A tryptophan on a short strand is the landmark of this site on DNA-binding protein HU 1, from unclassified Candidatus Hydrogenedentes. Beside it lies a helical surface of aliphatic side chains with polar edges.

Target sequence: MTTTKKDIAQQMAERLELQPEAARKSTETILSILANALLEGEYWEIRNFGVFRTKQRAPRLGRNIHTGEKVAVPSYRDVVFKPGREMLQRAASPAEFTRPKTRKP

The starting design is an 84-residue minibinder: SKYNSLDDIFEFFEKMAELKRIFKKKFKELSEKELKELSEKPFNKLFKEFKKTKPLSKNQKQAMDELSKIFLEDILNEYKKKNQ

Folding the sequences together gives this model.
């Protein structure tokens, strides 16, 4: 199941009583500003949901799986989401959570 | 501020939707010119109040400005559709 930009715009139209065109423009505006803020190194917080931010991942040495030679993996900027307490609590609900049956090495 | 709260933007959105509901009830009583003139002032006042009372970032102010324009256009477009 995949939620698309169109699905978000439809929910926005229903909740805010916007016509479809206005809902699409509003959805695009929010997503664009979210992306711009993240690329500037800022955080986005949504109460009871979580925080979006960027994180610089350190360079490392990897290996070419065909030759076994060490390969430099450069540093890169990653976009991360940290779920808030309420979202984590809902995800841990017994009705919505299936635990692994085994945990032995 | 380094944090950009989407909740402040959502709160602004909800208040704009309430203003829209008020003007929708008056579509039969207002001309298009009257609707345009009367709707702009409450939306501008709302935005000014948010800027005065909240520590808004540049990105939040830009979002609220753009969203205000989208809402005002939406009100007028819906009025025109119902009167055609």
């Amino acid at each position: 199941m995949t939620t698309t930009k169109k699905d978000i715009a439809q929910q926005m139209a229903e909740r805010l009583e916007l016509q479809p065109e206005a809902a699409r423009k509003s959805t695009e505006t929010i997503l664009s500003i979210l992306a711009n803020a993240l690329l500037e190194g800022e955080y986005w917080e949504i109460r009871n949901f979580g925080v979006f931010r960027t994180k610089q991942r350190a360079p490392r040495l990897g290996r070419n799986i065909h030759t076994g030679e060490k390969v430099a993996v450069p540093s890169y900027r990653d976009v991360v989401f940290k779920p808030g307490r309420e979202m984590l609590q809902r995800a841990a609900s017994p009705a919505e959570f299936t635990r692994p049956k085994t945990r032995k090495p | 501020s380094k944090y950009n709260s989407l909740d402040d933007i959502f709160e602004f959105f909800e208040k704009m939707a309430e203003l829209k509901r008020i003007f929708k009830k008056k579509f039969k009583e207002l001309s298009e010119k009257e609707l345009k003139e009367l709707s702009e002032k409450p939306f501008n006042k709302l935005f000014k109040e948010f800027k005065k009372t909240k520590p808004l970032s540049k990105n939040q102010k830009q979002a609220m400005d753009e969203l205000s324009k989208i809402f005002l256009e939406d009100i007028l477009n819906e009025y025109k559709k119902k009167n055609q």

The binder's N-terminus runs along the strand carrying target W44, while its first and third helices lie against the target's helices. All structures and effects here are computed, not measured, with each effect coming from a comparison of predicted interfaces. Every step is made on the best design so far, which I call the template.

The first step assesses L to N at position 67 with I to W at position 70; the binder is predicted to fall far short of the template. Binder L67 lay against target S26 and T29, and I70 against A22 and K25. The variant has no reliable pose, perhaps because a polar amide and a bulky ring suit this close helix packing poorly.

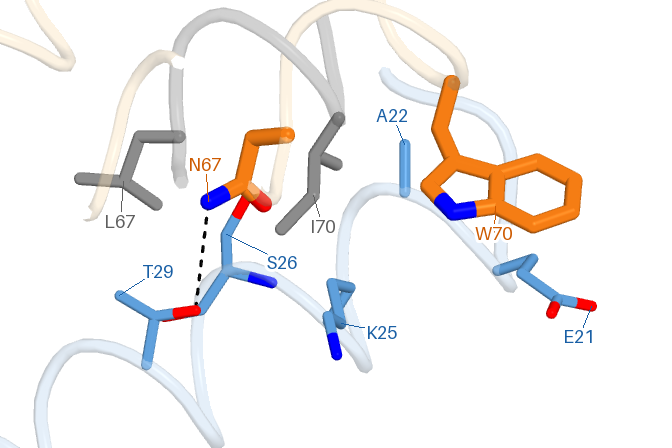
L to N at 67 and I to W at 70 near target A22, K25, S26 and T29, with old side chains gray, new ones orange and the target blue. Each close-up shows one of several predicted models, with close polar atoms joined by dashes; the description keeps to bonds found in a majority of the models.

If N to R at position 4 and Q to W at position 60 are introduced, binding is predicted to weaken. N4 hydrogen-bonded to target E42 and the backbone of Y43 and E45, whereas R4 only grazes E45. W60 gives up the contact Q60 had with target W44, so both substitutions loosen the hold on the strand.

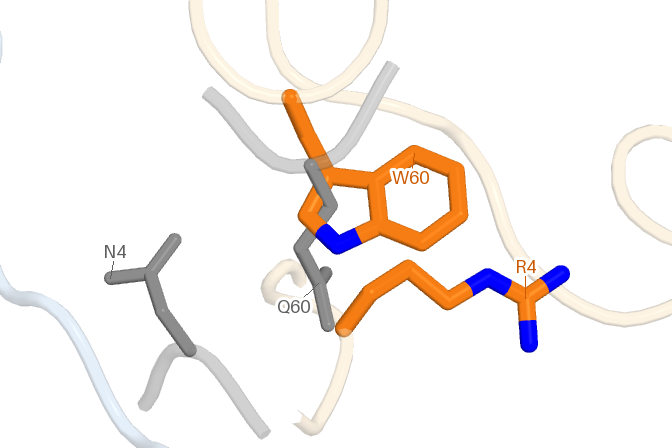
N to R at 4 and Q to W at 60, with no target residue close enough to draw.

Next come N to D at position 4 and Q to R at position 60: predicted binding worsens sharply. D4 retains only the backbone bond to target E45, and R60 makes no lasting contact. Aspartate is about the size of asparagine but lacks its donor group, and may be repelled by target E42.

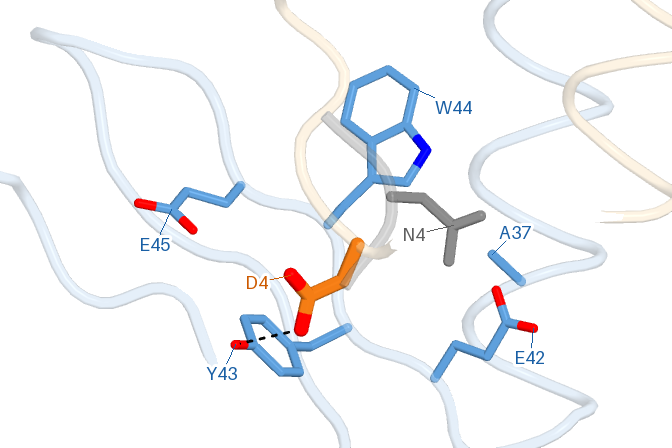
N to D at 4, beside target E42, Y43, W44 and E45.

With D to N at position 7 and F to M at position 13, the binder is predicted to outperform the template. N7 meets target I46 and R47 just as D7 did. M13 keeps target M12, L16 and I30 but drops S26. A flexible methionine may settle more easily there, though the contacts don't explain the gain. Both substitutions enter the template.

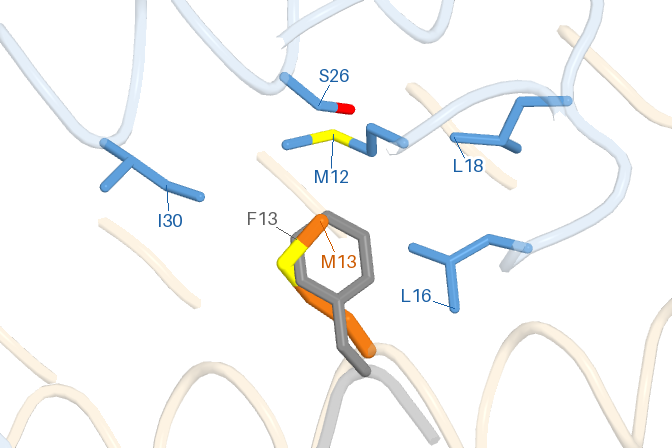
F to M at 13, among target M12, L16, L18, S26 and I30.

If L to T at position 6 and I to L at position 70 go in, binding is expected to weaken. T6 adds a hydrogen bond to target E45 but loses leucine's packing against I46, and binder N4 loses its bonds to E42 and Y43. L70 reaches target K25 but no longer A22. The new polar contact apparently cannot make up the difference.

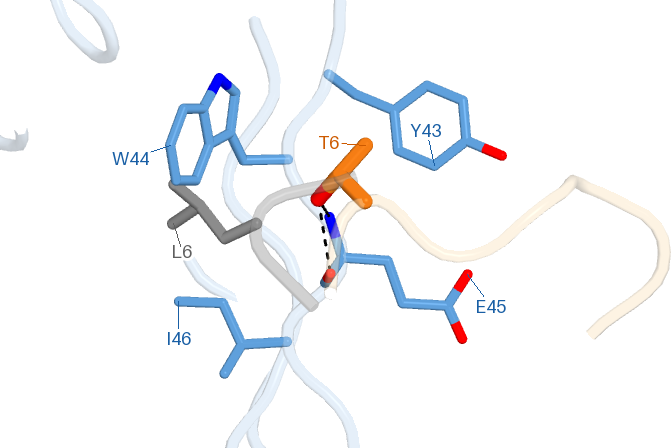
L to T at 6, beside target Y43, W44, E45 and I46.

For Q to D at position 60 with D to K at position 74, modelled binding is much worse, and no dependable pose emerges. Q60 rested on target W44, while D74 hydrogen-bonded to both the side chain and backbone of target Q19. Lysine cannot accept hydrogen bonds through its side chain, which could be part of the trouble.

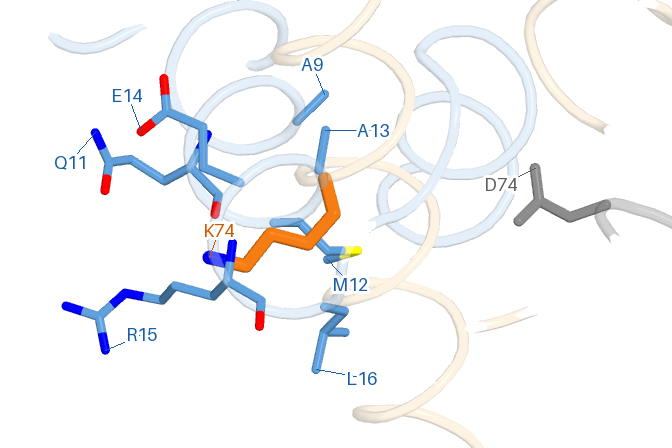
D to K at 74, overlaid on the template's pose, with target M12, E14, R15 and L16 among the residues drawn.

Testing N to I at position 4 with E to H at position 66 gives a binder predicted to trail the template. H66 sits against target T29 as glutamate did, but I4 merely brushes target I33 and W44. Binder Y3 picks up a bond to E42, yet the rest of the N4 network is gone, the likelier cause.

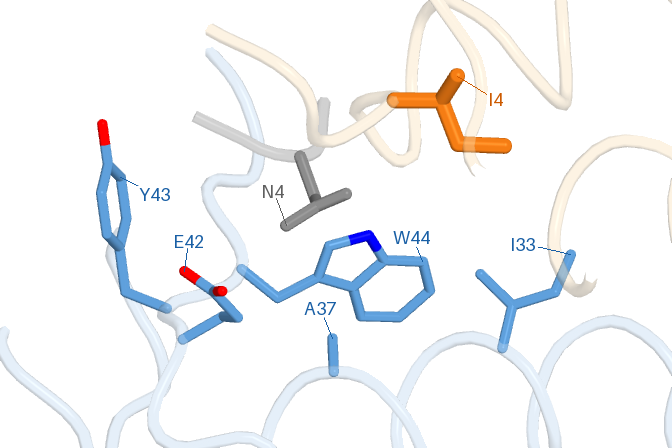
N to I at 4, near target I33, E42, Y43 and W44.

If K to E at position 20 and K to R at position 81 are introduced, predicted binding drops steeply. K20 donated a hydrogen bond to the backbone of target E17, and K81 bonded to Q19. The variant cannot be placed with confidence. I suspect E20 more, since it cannot donate that bond and brings negative charge toward E17.

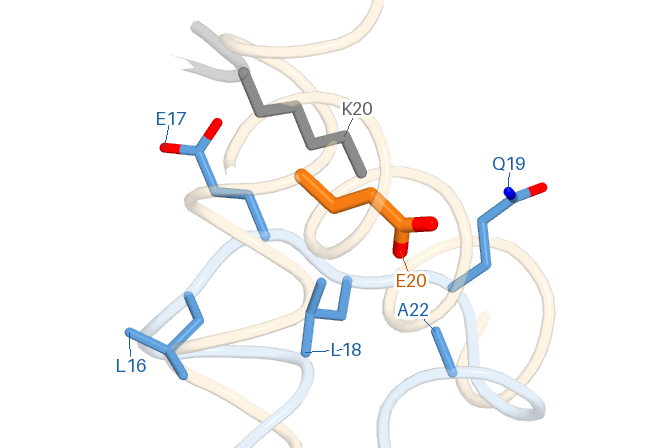
K to E at 20, overlaid on the template's pose, near target L16, E17, L18 and Q19.

Now take S to P at position 1 and A to L at position 63: predicted binding improves. Position 1 stays clear of the target either way. A63 touched only target I33, whereas L63 spans T29, I30 and I33, and binder L67 shifts from T29 to I30. Better filling of this hydrophobic patch is the probable reason, although proline's share is not isolated. Both are carried forward.

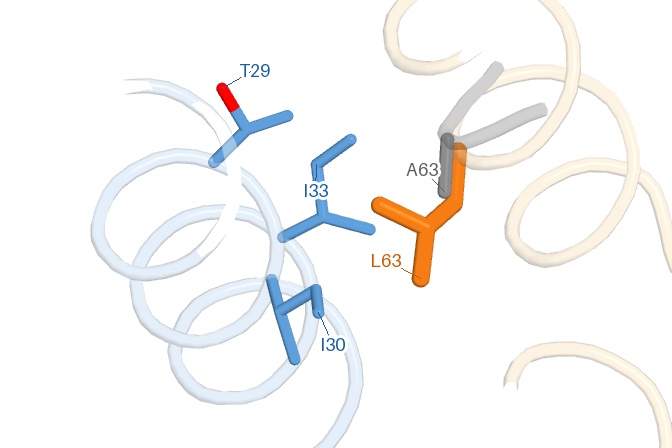
A to L at 63, against target T29, I30 and I33.

With N to S at position 59 and L to A at position 63, the binder is predicted to underperform the template. S59 keeps the hydrogen bond to target E42 and touches W44, but loses E40 and A37. A63 retreats to target I33 alone. That fits the idea that leucine fills useful space, though serine may cost something too.

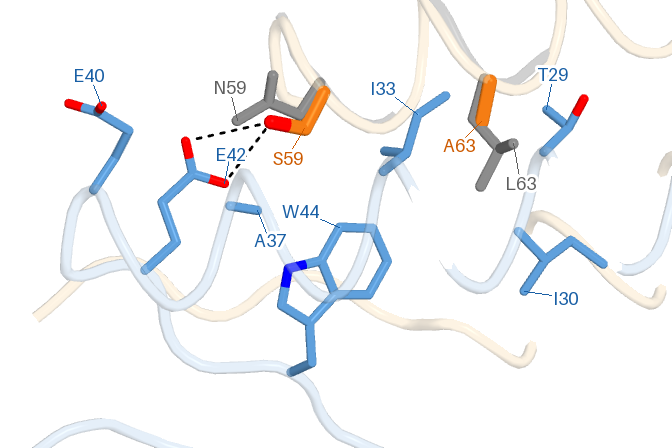
N to S at 59 and L to A at 63, near target T29, I30, I33, E40 and E42.

If I to L at position 9 and I to M at position 70 go in, binding is expected to be far weaker. I9 only skimmed target W44, while I70 fitted against A22 and K25. No convincing pose remains, and the old contacts don't explain why such mild substitutions cost so much.

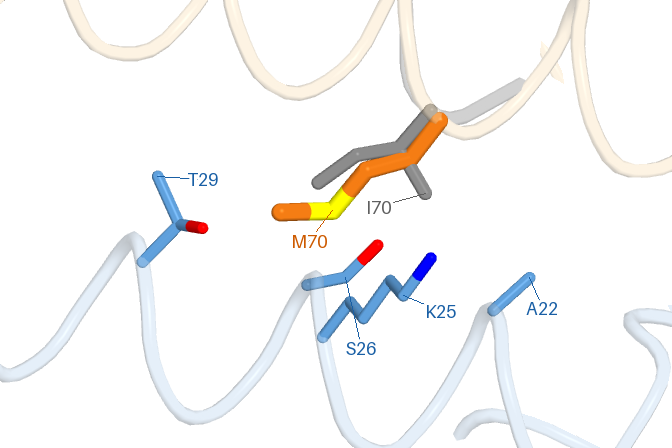
I to M at 70, overlaid on the template's pose, near target A22, K25, S26 and T29.

The next pair is L to Q at position 6 and I to V at position 70: computed binding worsens. V70 preserves both of isoleucine's contacts. Q6 keeps target I46 but trades W44 for L34, and binder N4 again loses its bonds to E42 and Y43. As with threonine, a polar residue at 6 seems to unsettle the strand pairing.

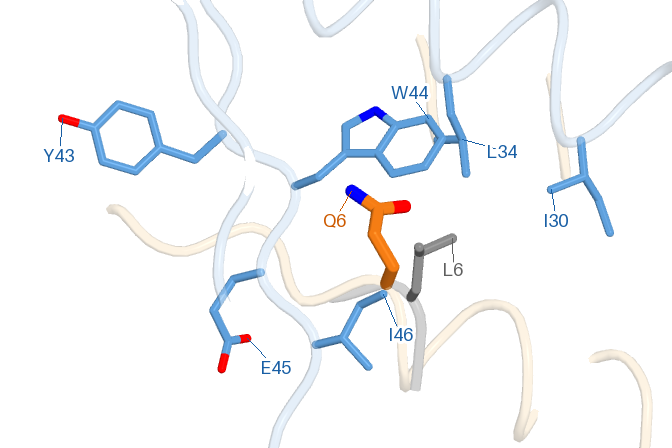
L to Q at 6, near target L34, W44, E45 and I46.

Given R to Y at position 21 and N to D at position 77, the binder is predicted to perform like the template. Y21 forfeits the salt bridge to target E17, while D77 hydrogen-bonds to target Q19, which N77 hardly reached. The two may cancel, or both may matter little. Neither is kept.

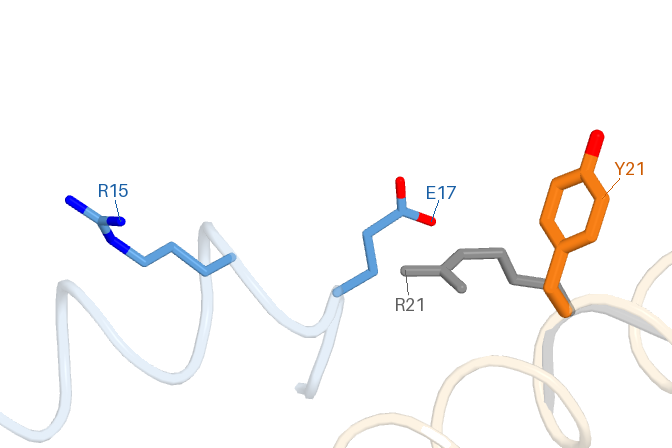
R to Y at 21, near target R15 and E17.

If N to L at position 59 and E to D at position 78 are introduced, predicted binding weakens greatly. L59 lies against target A37, E42 and W44 but cannot hydrogen-bond to E40 or E42, and binder Q60 comes off W44. The shorter D78 scarcely reaches target Q19. Covering a carboxylate without offering it a donor is probably costly.

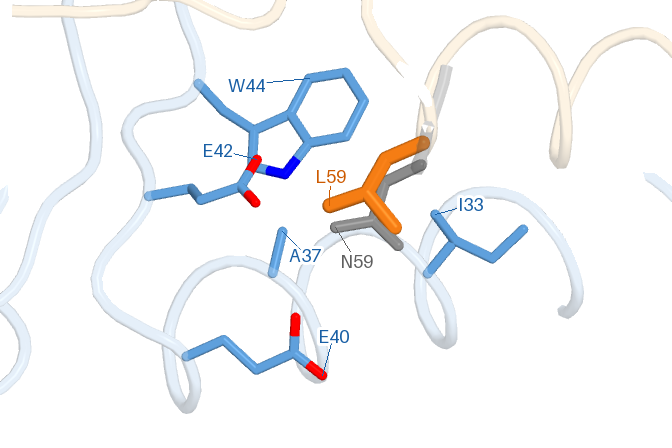
N to L at 59, near target A37, E40, E42 and W44.

Here the substitutions are L to W at position 63 and L to V at position 67: modelled binding falls a long way. W63 meets the same target residues as leucine, but V67 loses target I30 and only grazes S26. The indole may be too bulky, the valine too short, or both.

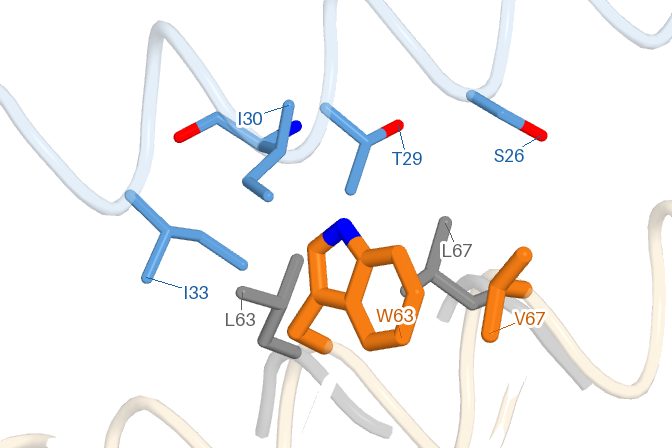
L to W at 63 and L to V at 67, facing target S26, T29, I30 and I33.

With L to F at position 6 and E to N at position 78, the binder is predicted to do far worse than the template, with no trustworthy pose. L6 nestled against target W44 and I46, and E78 against Q19. A rigid ring may crowd the strand, which suggests that position 6 depends on shape as well as hydrophobicity.

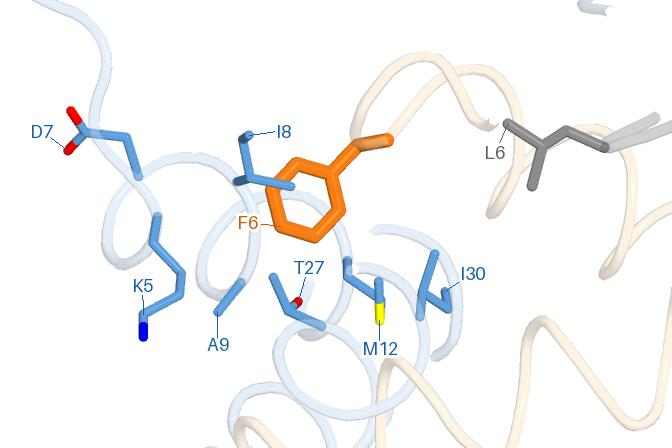
L to F at 6, overlaid on the template's pose, with target I8, M12, T27 and I30 among the residues drawn.

If A to K at position 17 and L to F at position 67 go in, binding is expected to weaken drastically. A17 sat against target L16, and L67 against S26 and I30. The pose becomes uncertain, plausibly because both substitutions add bulk where the helices come close.

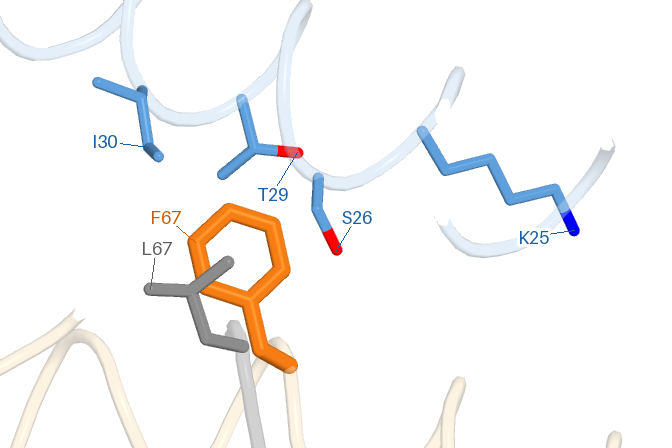
L to F at 67, overlaid on the template's pose, near target K25, S26, T29 and I30.

The best design overall carries S to P at position 1, D to N at 7, F to M at 13 and A to L at 63. It has a confidently modelled interface and is predicted to bind far better than the start.

Its sequence is: PKYNSLNDIFEFMEKMAELKRIFKKKFKELSEKELKELSEKPFNKLFKEFKKTKPLSKNQKQLMDELSKIFLEDILNEYKKKNQ

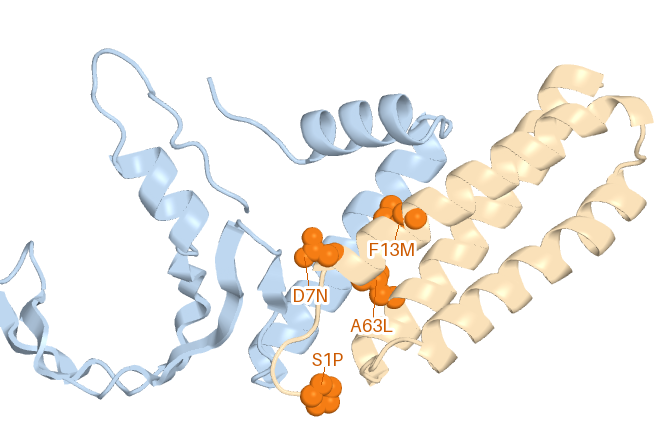
The final complex, with the target pale blue, the binder pale orange and side chains that differ from the start as orange spheres.

So what do the predictions favor against this target? Substitutions always came in pairs, so each preference is an inference. At the strand around target W44, they favor backbone pairing supported by binder N4 and L6, with Q60 against the tryptophan and N7 by target I46 and R47. Target E40 and E42 suit neutral amide donors, supplied by binder N59 and, for E42, N4.

Across the target's helices, the predictions favor medium-sized nonpolar side chains: binder M13, L63 and L67 converging on target I30, and I70 against A22 and K25. At the polar edge, keep binder D74, E78 and K81 around target Q19, and K20 by the backbone of E17. The salt bridge from binder R21 looks more negotiable.

Avoid aromatic bulk at binder positions 6, 63, 67 and 70, polar residues at 6 and 67, shrinking the leucines at 63 and 67, and charge reversals at 20 and 74. Every variant with one of these features is predicted to bind more weakly.